The target is the polyhydroxyalkanoate synthesis regulator from Desulfocapsaceae, possibly a single domain of it.

Target sequence: MFETIKKVAFTGMGLAALTREKAEELSKDLIAKGKLTEQEGEKFVQELIVRAEESKVALKEQTEKIVSSALSKMDLAKAADLQQLKEEIEKLRREIDVLKEHIPPS

Starting minibinder: SSRSGRIAYLSLMFVLKSIRNEKYDLASSVLIPVEKLLDTGDEDEAISSIFKILDDYDDEDFKEPVEKFRKELENV

Modelled complex:
């Protein structure tokens, strides 16, 4: 039951956008419906948050790849625009590196 | 083209701003037409897809950045 509920919740959700508040709301609803115990509900929220953080890292990595592709393929006419994108992607790479230190790779 | 480059620049800067502000659903949505633009060069399809995403987005916290981006795209 608990593992099945986790699979359904992970399927069809925009996990990168999931907040703790929304995960807690879903957990409380499932507890009220008798689908989860209180202890299972707490664990469910923690697992959703870990998956959401992994999805945010994946989104940031995909964004970095697309920006890098644009920099190599597109005629960006303004040097300032190029510099702005380069600066932003460097910031994003540093954030990804920090996040990966706190979220083990699966 | 120069126009494709301008669309890609504006859209990618918006995606990065969205990520910075934790608007991950918006960022992931806009990335899709940007990637397609880079692959196909179809500027009108990219703009149309992005406008639909922005029209469907309802977040008062991020209204000003969304409207600025919409105006920038209208002028490409």
């Amino acid at each position: 039951m608990f593992e099945t509920i986790k699979k359904v919740a992970f399927t069809g959700m925009g996990l990168a956008a999931l907040t703790r508040e929304k995960a807690e709301e879903l957990s409380k609803d499932l507890i009220a419906k008798g689908k989860l115990t209180e202890q299972e509900g707490e664990k469910f929220v923690q697992e959703l948050i870990v998956r959401a953080e992994e999805s945010k890292v994946a989104l940031k990595e995909q964004t970095e790849k697309i920006v890098s592709s644009a920099l190599s393929k597109m005629d960006l006419a303004k040097a300032a625009d190029l510099q702005q994108l380069k600066e932003e992607i460097e910031k994003l790479r540093r954030e990804i590196d920090v996040l990966k230190e706190h979220i083990p790779p699966s | 083209s120069s126009r494709s480059g301008r669309i890609a620049y504006l859209s990618l800067m918006f995606v990065l701003k969205s990520i910075r502000n934790e608007k991950y659903d918006l960022a992931s949505s806009v990335l899709i037409p940007v990637e397609k633009l880079l692959d196909t060069g179809d500027e009108d399809e990219a703009i149309s897809s992005i406008f639909k995403i922005l029209d469907d987005y309802d977040d008062e916290d991020f209204k000003e950045p969304v409207e600025k981006f919409r105006k920038e795209l209208e002028n490409v």

Every structure and every binding effect described here is a computer prediction, not a laboratory measurement.

Tyr9 sits on the binder's first helix, its ring against the target's Asp81 and Leu85. The starting design is the first template, meaning the best design so far. What happens when Y9E puts an acid there? The mutant is much less likely to bind, by the model, and the template stays. The model settles on no reliable placement for Glu9, so there are no new contacts to read. A likely reason is charge: Glu9 would bring a negative group towards Asp81 and give up the ring that covers Leu85.

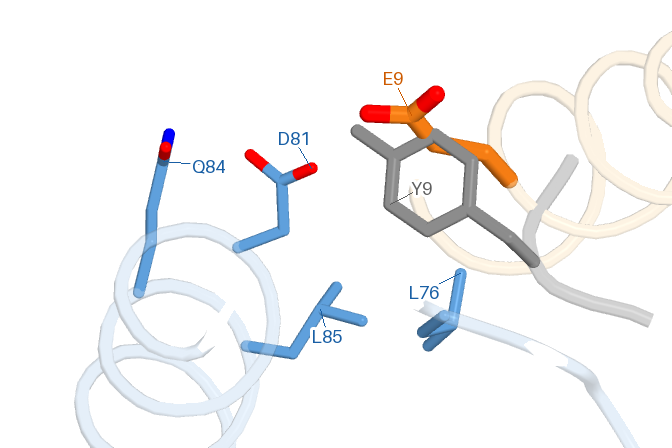
Y9E near the target's Leu76, Asp81, Gln84 and Leu85, with the old side chain gray, the new one orange and the target's residues blue. Only one of the repeated predictions is pictured each time, with dashes for its possible hydrogen bonds; the text goes by what most predictions agree on, which may be fewer bonds.

Suppose the same tyrosine becomes a greasy residue instead, through Y9L. Is an uncharged side chain enough? Not quite: predicted affinity is lower, though not drastically, and the template is kept. Leu9 still touches Asp81 and Leu85, and elsewhere the binder's Leu12 gains Ile66 while its Glu35 gains a hydrogen bond to Gln62. Those additions don't rescue the mutant, perhaps because leucine lacks the flat aromatic surface of tyrosine.

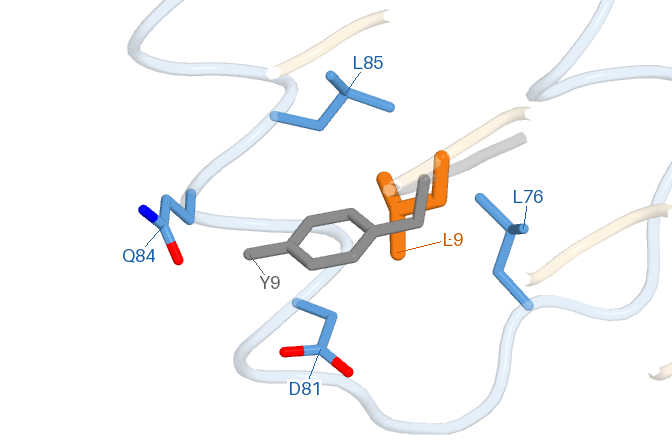
Y9L beside the target's Leu76, Asp81, Gln84 and Leu85.

Now three replacements arrive together, L12W/Y24Q/S28L. Leu12, on the first helix, touches Val67; on the second helix, Tyr24 lies against Ala16, Ala17, Lys56 and Leu59, and Ser28 also meets Leu59. How does the mutant rank? Much lower, so the template is unchanged. None of the three new side chains has a dependable modelled position. Glutamine is more polar than tyrosine and a poorer match for the alanines and Leu59, which may contribute, but the three effects can't be separated.

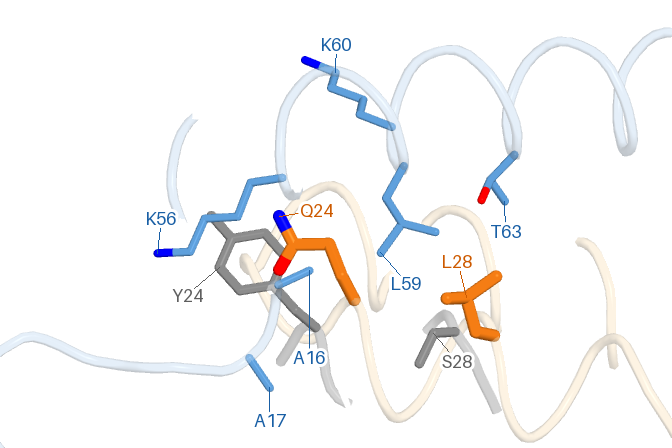
Y24Q and S28L near the target's Ala16, Ala17, Lys56, Leu59, Lys60 and Thr63.

Consider Y9F/D25N/E35K. Tyr9 covers Asp81 and Leu85, Asp25 touches Ala17, and Glu35 lies along Ile66, the last two from the second helix. Does this set help or hurt? The predicted effect is positive, and the mutant becomes the template. Phe9 keeps both contacts and adds Gln84; Asn25 lies only lightly against the target's Met13, Gly14 and Ala17; Lys35 still covers Ile66. Phe9 keeps the aromatic ring without the hydroxyl, which plausibly suits Leu85, but the gain belongs to the set, not to any one replacement.

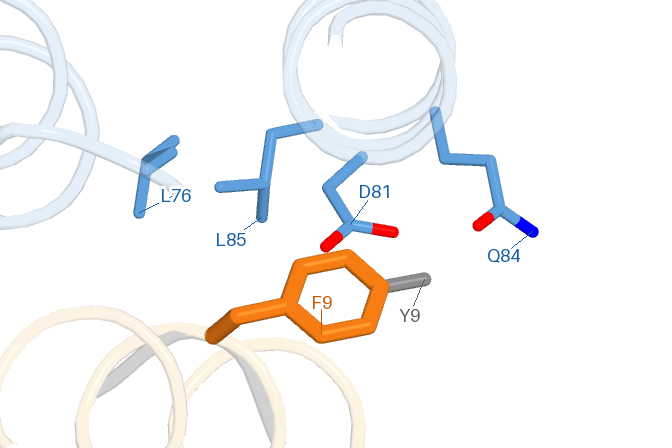
Y9F beside the target's Leu76, Asp81, Gln84 and Leu85.

At the binder's start, Ser1 only grazes Asp75, and Arg6 has no lasting contact in this template. Would S1R/R6F, a charge gained and a charge lost, improve matters? By the model, it is less likely to bind, and the template stands. Arg1 now rests on Ala77, while Phe6 makes only slight contact with Asp81. Phenylalanine can't offer that acid a positive charge, which may count against it, though the contacts alone don't settle the matter.

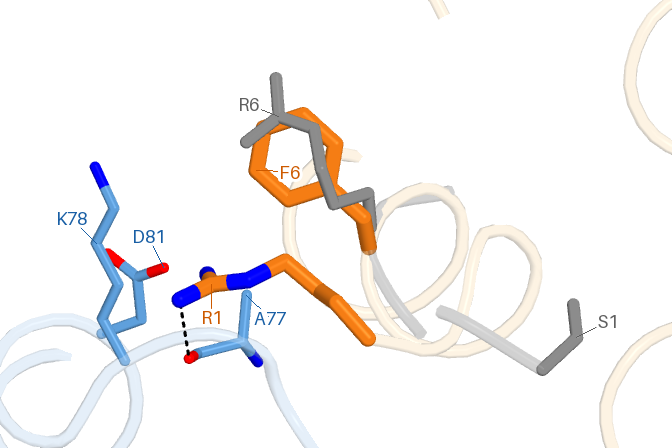
S1R and R6F near the target's Ala77, Lys78 and Asp81, with the old binder laid onto the new pose.

Leu31, in the middle of the second helix, nestles against Gln62, Thr63 and Ile66. Can L31F fill that place with a larger greasy side chain? The mutant ranks far lower, and the template is retained. Phe31 has no trustworthy placement, so its contacts can't be compared. Since both residues are hydrophobic, the extra bulk is the likelier problem.

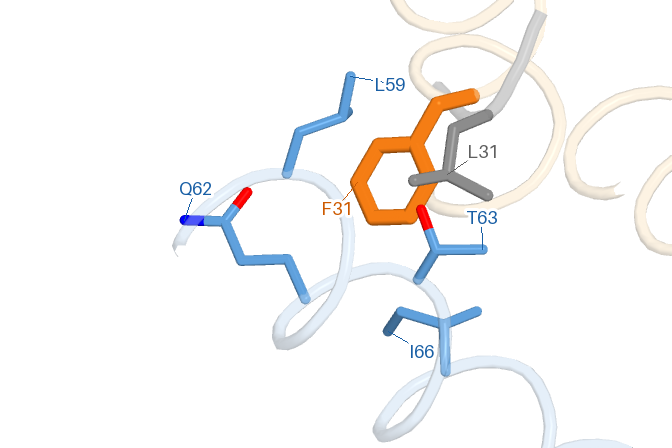
L31F near the target's Leu59, Gln62, Thr63 and Ile66.

What if three second-helix positions change at once, in Y24L/L31M/L38F? Tyr24 covers Ala16, Ala17, Lys56 and Leu59; Leu31 touches Gln62, Thr63 and Ile66; Leu38 reaches Ala70 and Met74. Predicted affinity is much lower, so nothing is carried forward. The model places none of the new side chains with confidence. Losing the ring at position 24 could matter, but the mutant can't show which replacement does the damage.

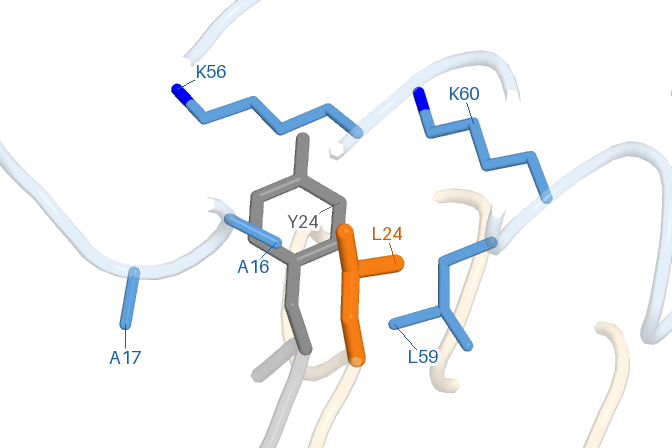
Y24L beside the target's Ala16, Ala17, Lys56, Leu59 and Lys60.

S2A/N25K/K35E trims one small polar residue, adds a positive charge and restores an earlier negative one. Ser2 brushes Asp75, Asn25 lightly meets the target's Met13, Gly14 and Ala17, and Lys35 covers Ile66. Which way does the prediction move? Down: the mutant ranks lower, and the template remains. Ala2 and Glu35 keep their old partners, whereas Lys25 retains only a faint touch on Gly14. That thinner contact may contribute, but the three replacements remain entangled.

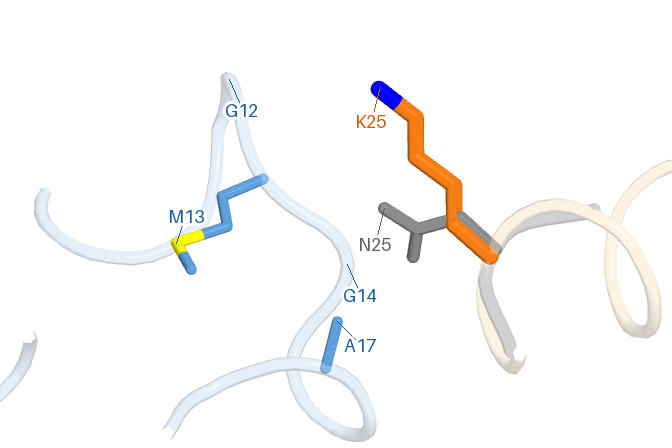
N25K near the target's Gly12, Met13, Gly14 and Ala17.

Leu38, near the end of the second helix, rests on Ala70 and Met74. Is there anything to gain from L38V, a slightly smaller greasy residue? Yes: predicted affinity is higher, and this mutant is the new template. Val38 keeps both partners and adds Ser69, while Arg6 now forms a salt bridge with Asp81. A compact side chain seems to fit here, and because this replacement comes alone, the gain is its own.

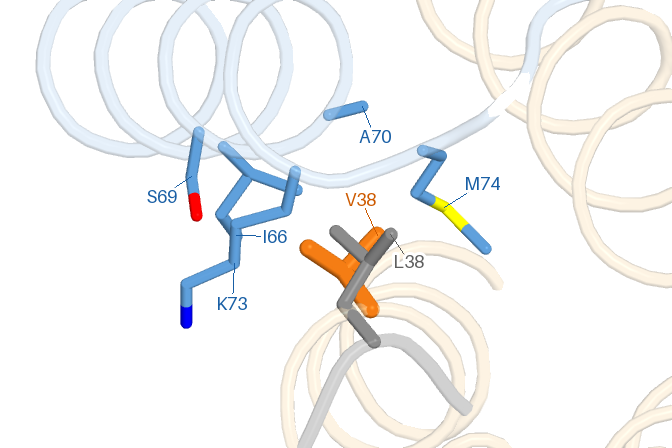
L38V beside the target's Ile66, Ser69, Ala70, Lys73 and Met74.

How much does the ring at position 9 matter once it is phenylalanine? S1M/F9A/N25D removes it. Phe9 touches Asp81, Gln84 and Leu85, Ser1 grazes Asp75, and Asn25 meets Ala17. The predicted effect is strongly negative, and the template holds. Ala9 reaches only Asp81, and the binder's Met13 loses Glu88. Met1 gains a hydrogen bond to Asp75 through its own backbone, and Asp25 still meets Ala17. Lost hydrophobic surface at position 9 is a plausible cause, though two other replacements come with it.

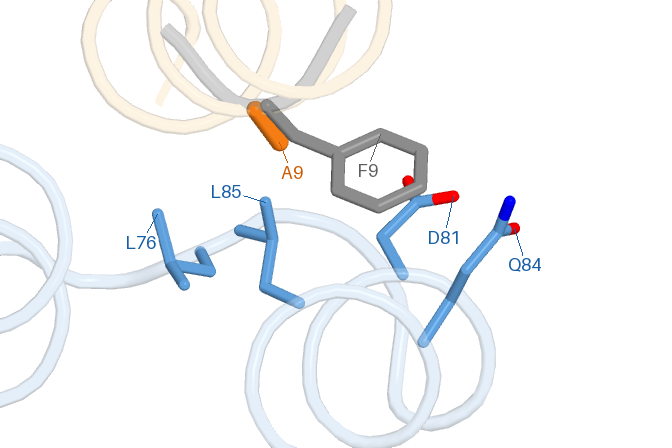
F9A near the target's Leu76, Asp81, Gln84 and Leu85.

Ser4, near the start of the first helix, makes only light contact with the target's Met74. Does S4P, which brings in a rigid residue, disturb the binder? Hardly: the mutant ranks level with the template, which is kept. Pro4 has the same light touch on Met74, although Phe9 loses Gln84. With so little contact at position 4 before or after, a near-neutral result is unsurprising.

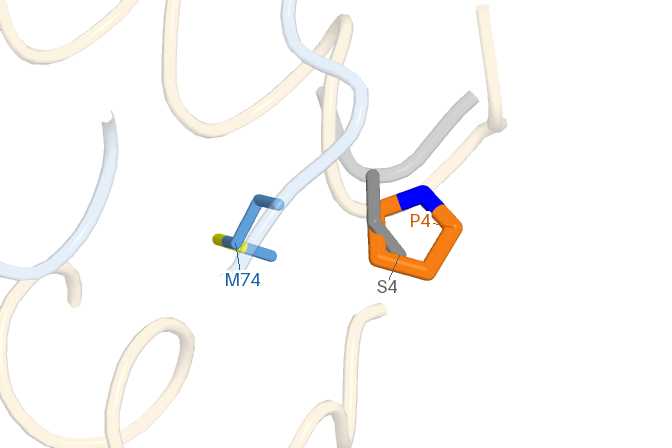
S4P beside the target's Met74.

S1H/L31Y pairs a change at the edge with one in the middle. Ser1 barely meets Asp75; Leu31 sits against Gln62, Thr63 and Ile66. Could a tyrosine at position 31 succeed? The model makes this mutant much less likely to bind, and the template is unchanged. Yet contacts increase: His1 rests on Ala77, Tyr31 adds the target's Met13, and Val38 gains Ile66 and a backbone hydrogen bond to Lys73. More contacts evidently don't guarantee a better rank; tyrosine's size and polar hydroxyl may suit this greasy spot poorly.

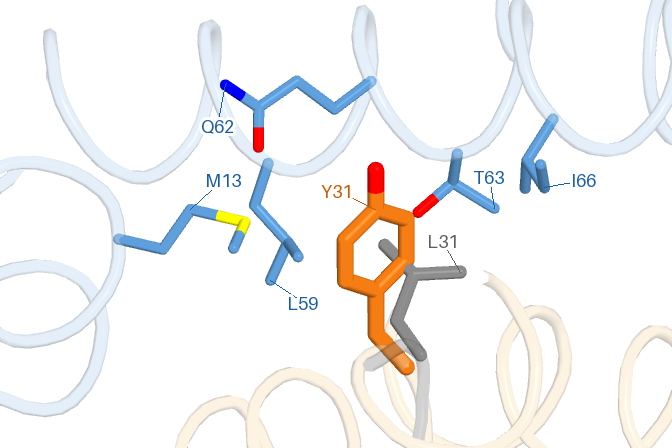
L31Y near the target's Met13, Leu59, Gln62, Thr63 and Ile66.

Gly5 passes close to Met74, Asp75 and Leu76 with no side chain of its own, and Lys35 covers Ile66. What does G5D/K35E do? It ranks far lower, leaving the template in place. Asp5 touches Met74, and its side chain hydrogen-bonds to the backbone of Asp75; Glu35 stays on Ile66. However, Phe9 loses Gln84 and Val38 loses Met74. An added acid near the target's Asp75 is a reasonable suspect, with K35E's share unknown.

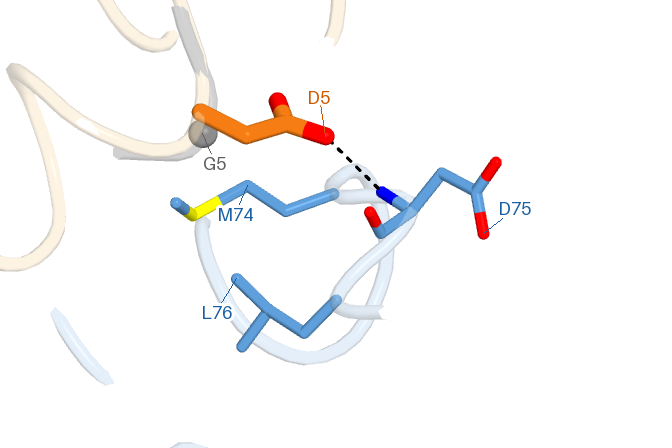
G5D beside the target's Met74, Asp75 and Leu76.

Arg20, towards the end of the first helix, forms a salt bridge with Glu88 and also lies near the positively charged Lys91. Might R20E turn that second neighbour to advantage? No: predicted affinity is much lower, and the template survives. Glu20 holds no lasting contact, not even with Lys91, and Phe9 loses Leu85. Reversing the charge removes the attraction to Glu88, the most direct explanation for this single replacement.

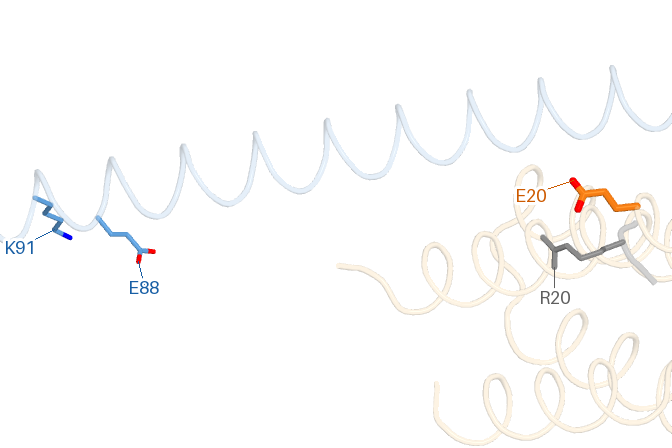
R20E near the target's Glu88 and Lys91.

Can a longer acid manage better at position 5? S1T/G5E starts from Ser1 grazing Asp75 and Gly5 lying close to Met74, Asp75 and Leu76. The mutant falls far below the template, which stays. Glu5 touches all three of those residues, and its side chain hydrogen-bonds to the backbone of Asp75, but Thr1 has no steady partner and Val38 loses Met74. Bulk and negative charge where glycine sat may be costly, though S1T is also present.

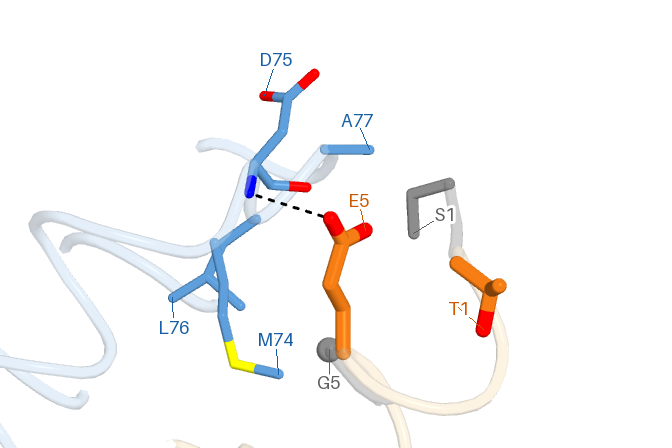
G5E and S1T near the target's Met74, Asp75, Leu76 and Ala77.

The template has changed since L31F was first tried. Leu31 still touches Gln62, Thr63 and Ile66, so does the same replacement fare differently now? It doesn't: the predicted effect is again strongly negative, and the template is kept. This time Phe31 is placed, touching those three residues plus the target's Met13, and Val38 gains Ile66 and a backbone hydrogen bond to Lys73. Meanwhile Tyr24 loses Leu59 and Asp39 loses its salt bridge with Lys73. The larger ring may be accommodated only at its neighbours' expense.

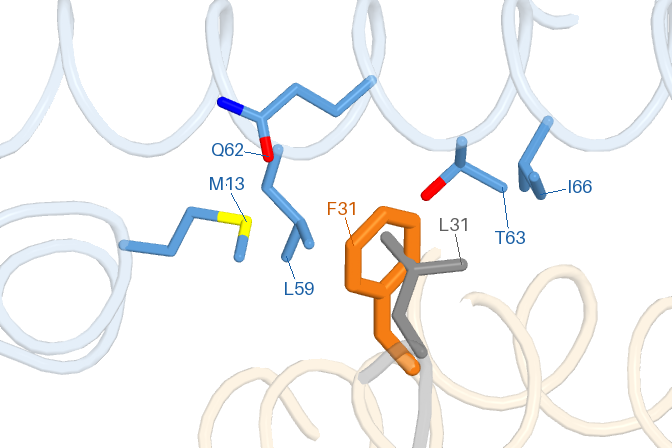
L31F, on the later template, beside the target's Met13, Leu59, Gln62, Thr63 and Ile66.

L12F/I19L reshapes two greasy positions on the first helix. Leu12 meets Val67, while Ile19 touches Leu59, Lys60 and Thr63. Does more bulk at position 12 pay off? Predicted affinity is higher, and the mutant becomes the template. Phe12 reaches Ile66, Val67, Ala70 and Leu85; Leu19 keeps its partners. Some contacts of Leu16, Leu31 and Val38 are lost, though Val38 gains Lys73. Phe12's broader hydrophobic surface plausibly helps, but I19L shares the credit.

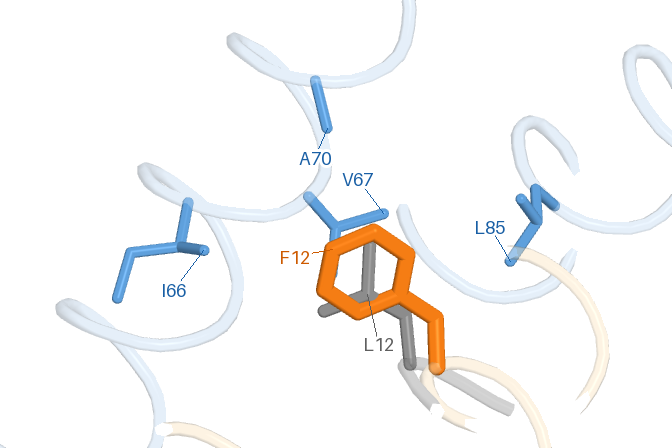
L12F near the target's Ile66, Val67, Ala70 and Leu85.

That last mutant is the best design overall, ranking far above the start. It carries Y9F/L12F/I19L/D25N/E35K/L38V.

Final minibinder: SSRSGRIAFLSFMFVLKSLRNEKYNLASSVLIPVKKLVDTGDEDEAISSIFKILDDYDDEDFKEPVEKFRKELENV

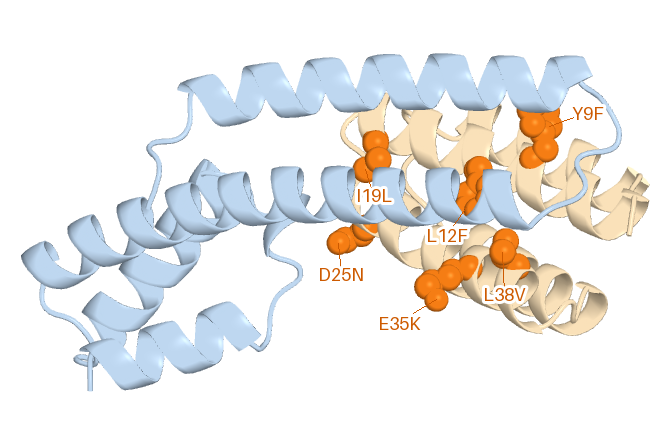
The whole final complex, target pale blue and binder pale orange, with the side chains that differ from the start as orange spheres.

What does this target want from a binder? The predictions favor a greasy strip along two helices, framed by well-placed charges. Position 9 wants an aromatic ring over Leu85: leucine ranks lower, glutamate far lower, and alanine appears only in a much weaker mutant. Position 12 accepts phenylalanine alongside Leu19, while tryptophan appears only in a failed trio. Leu31 is best left alone, since phenylalanine fails there twice and tyrosine and methionine appear only in losing sets. Position 38 favors compact valine. Tyr24 is worth keeping against Ala16, Ala17 and Leu59, though its replacements were never tested alone.

Arg20 should stay positive to face Glu88, and Arg6 can pair with Asp81. Near Asp75, keep Gly5 and avoid acids, with the caution that both were tried in company. Asn25 and Lys35 belong to a winning set, but their separate value is unproven. Above all, a new contact is not a gain in itself: several mutants add contacts and still rank far lower.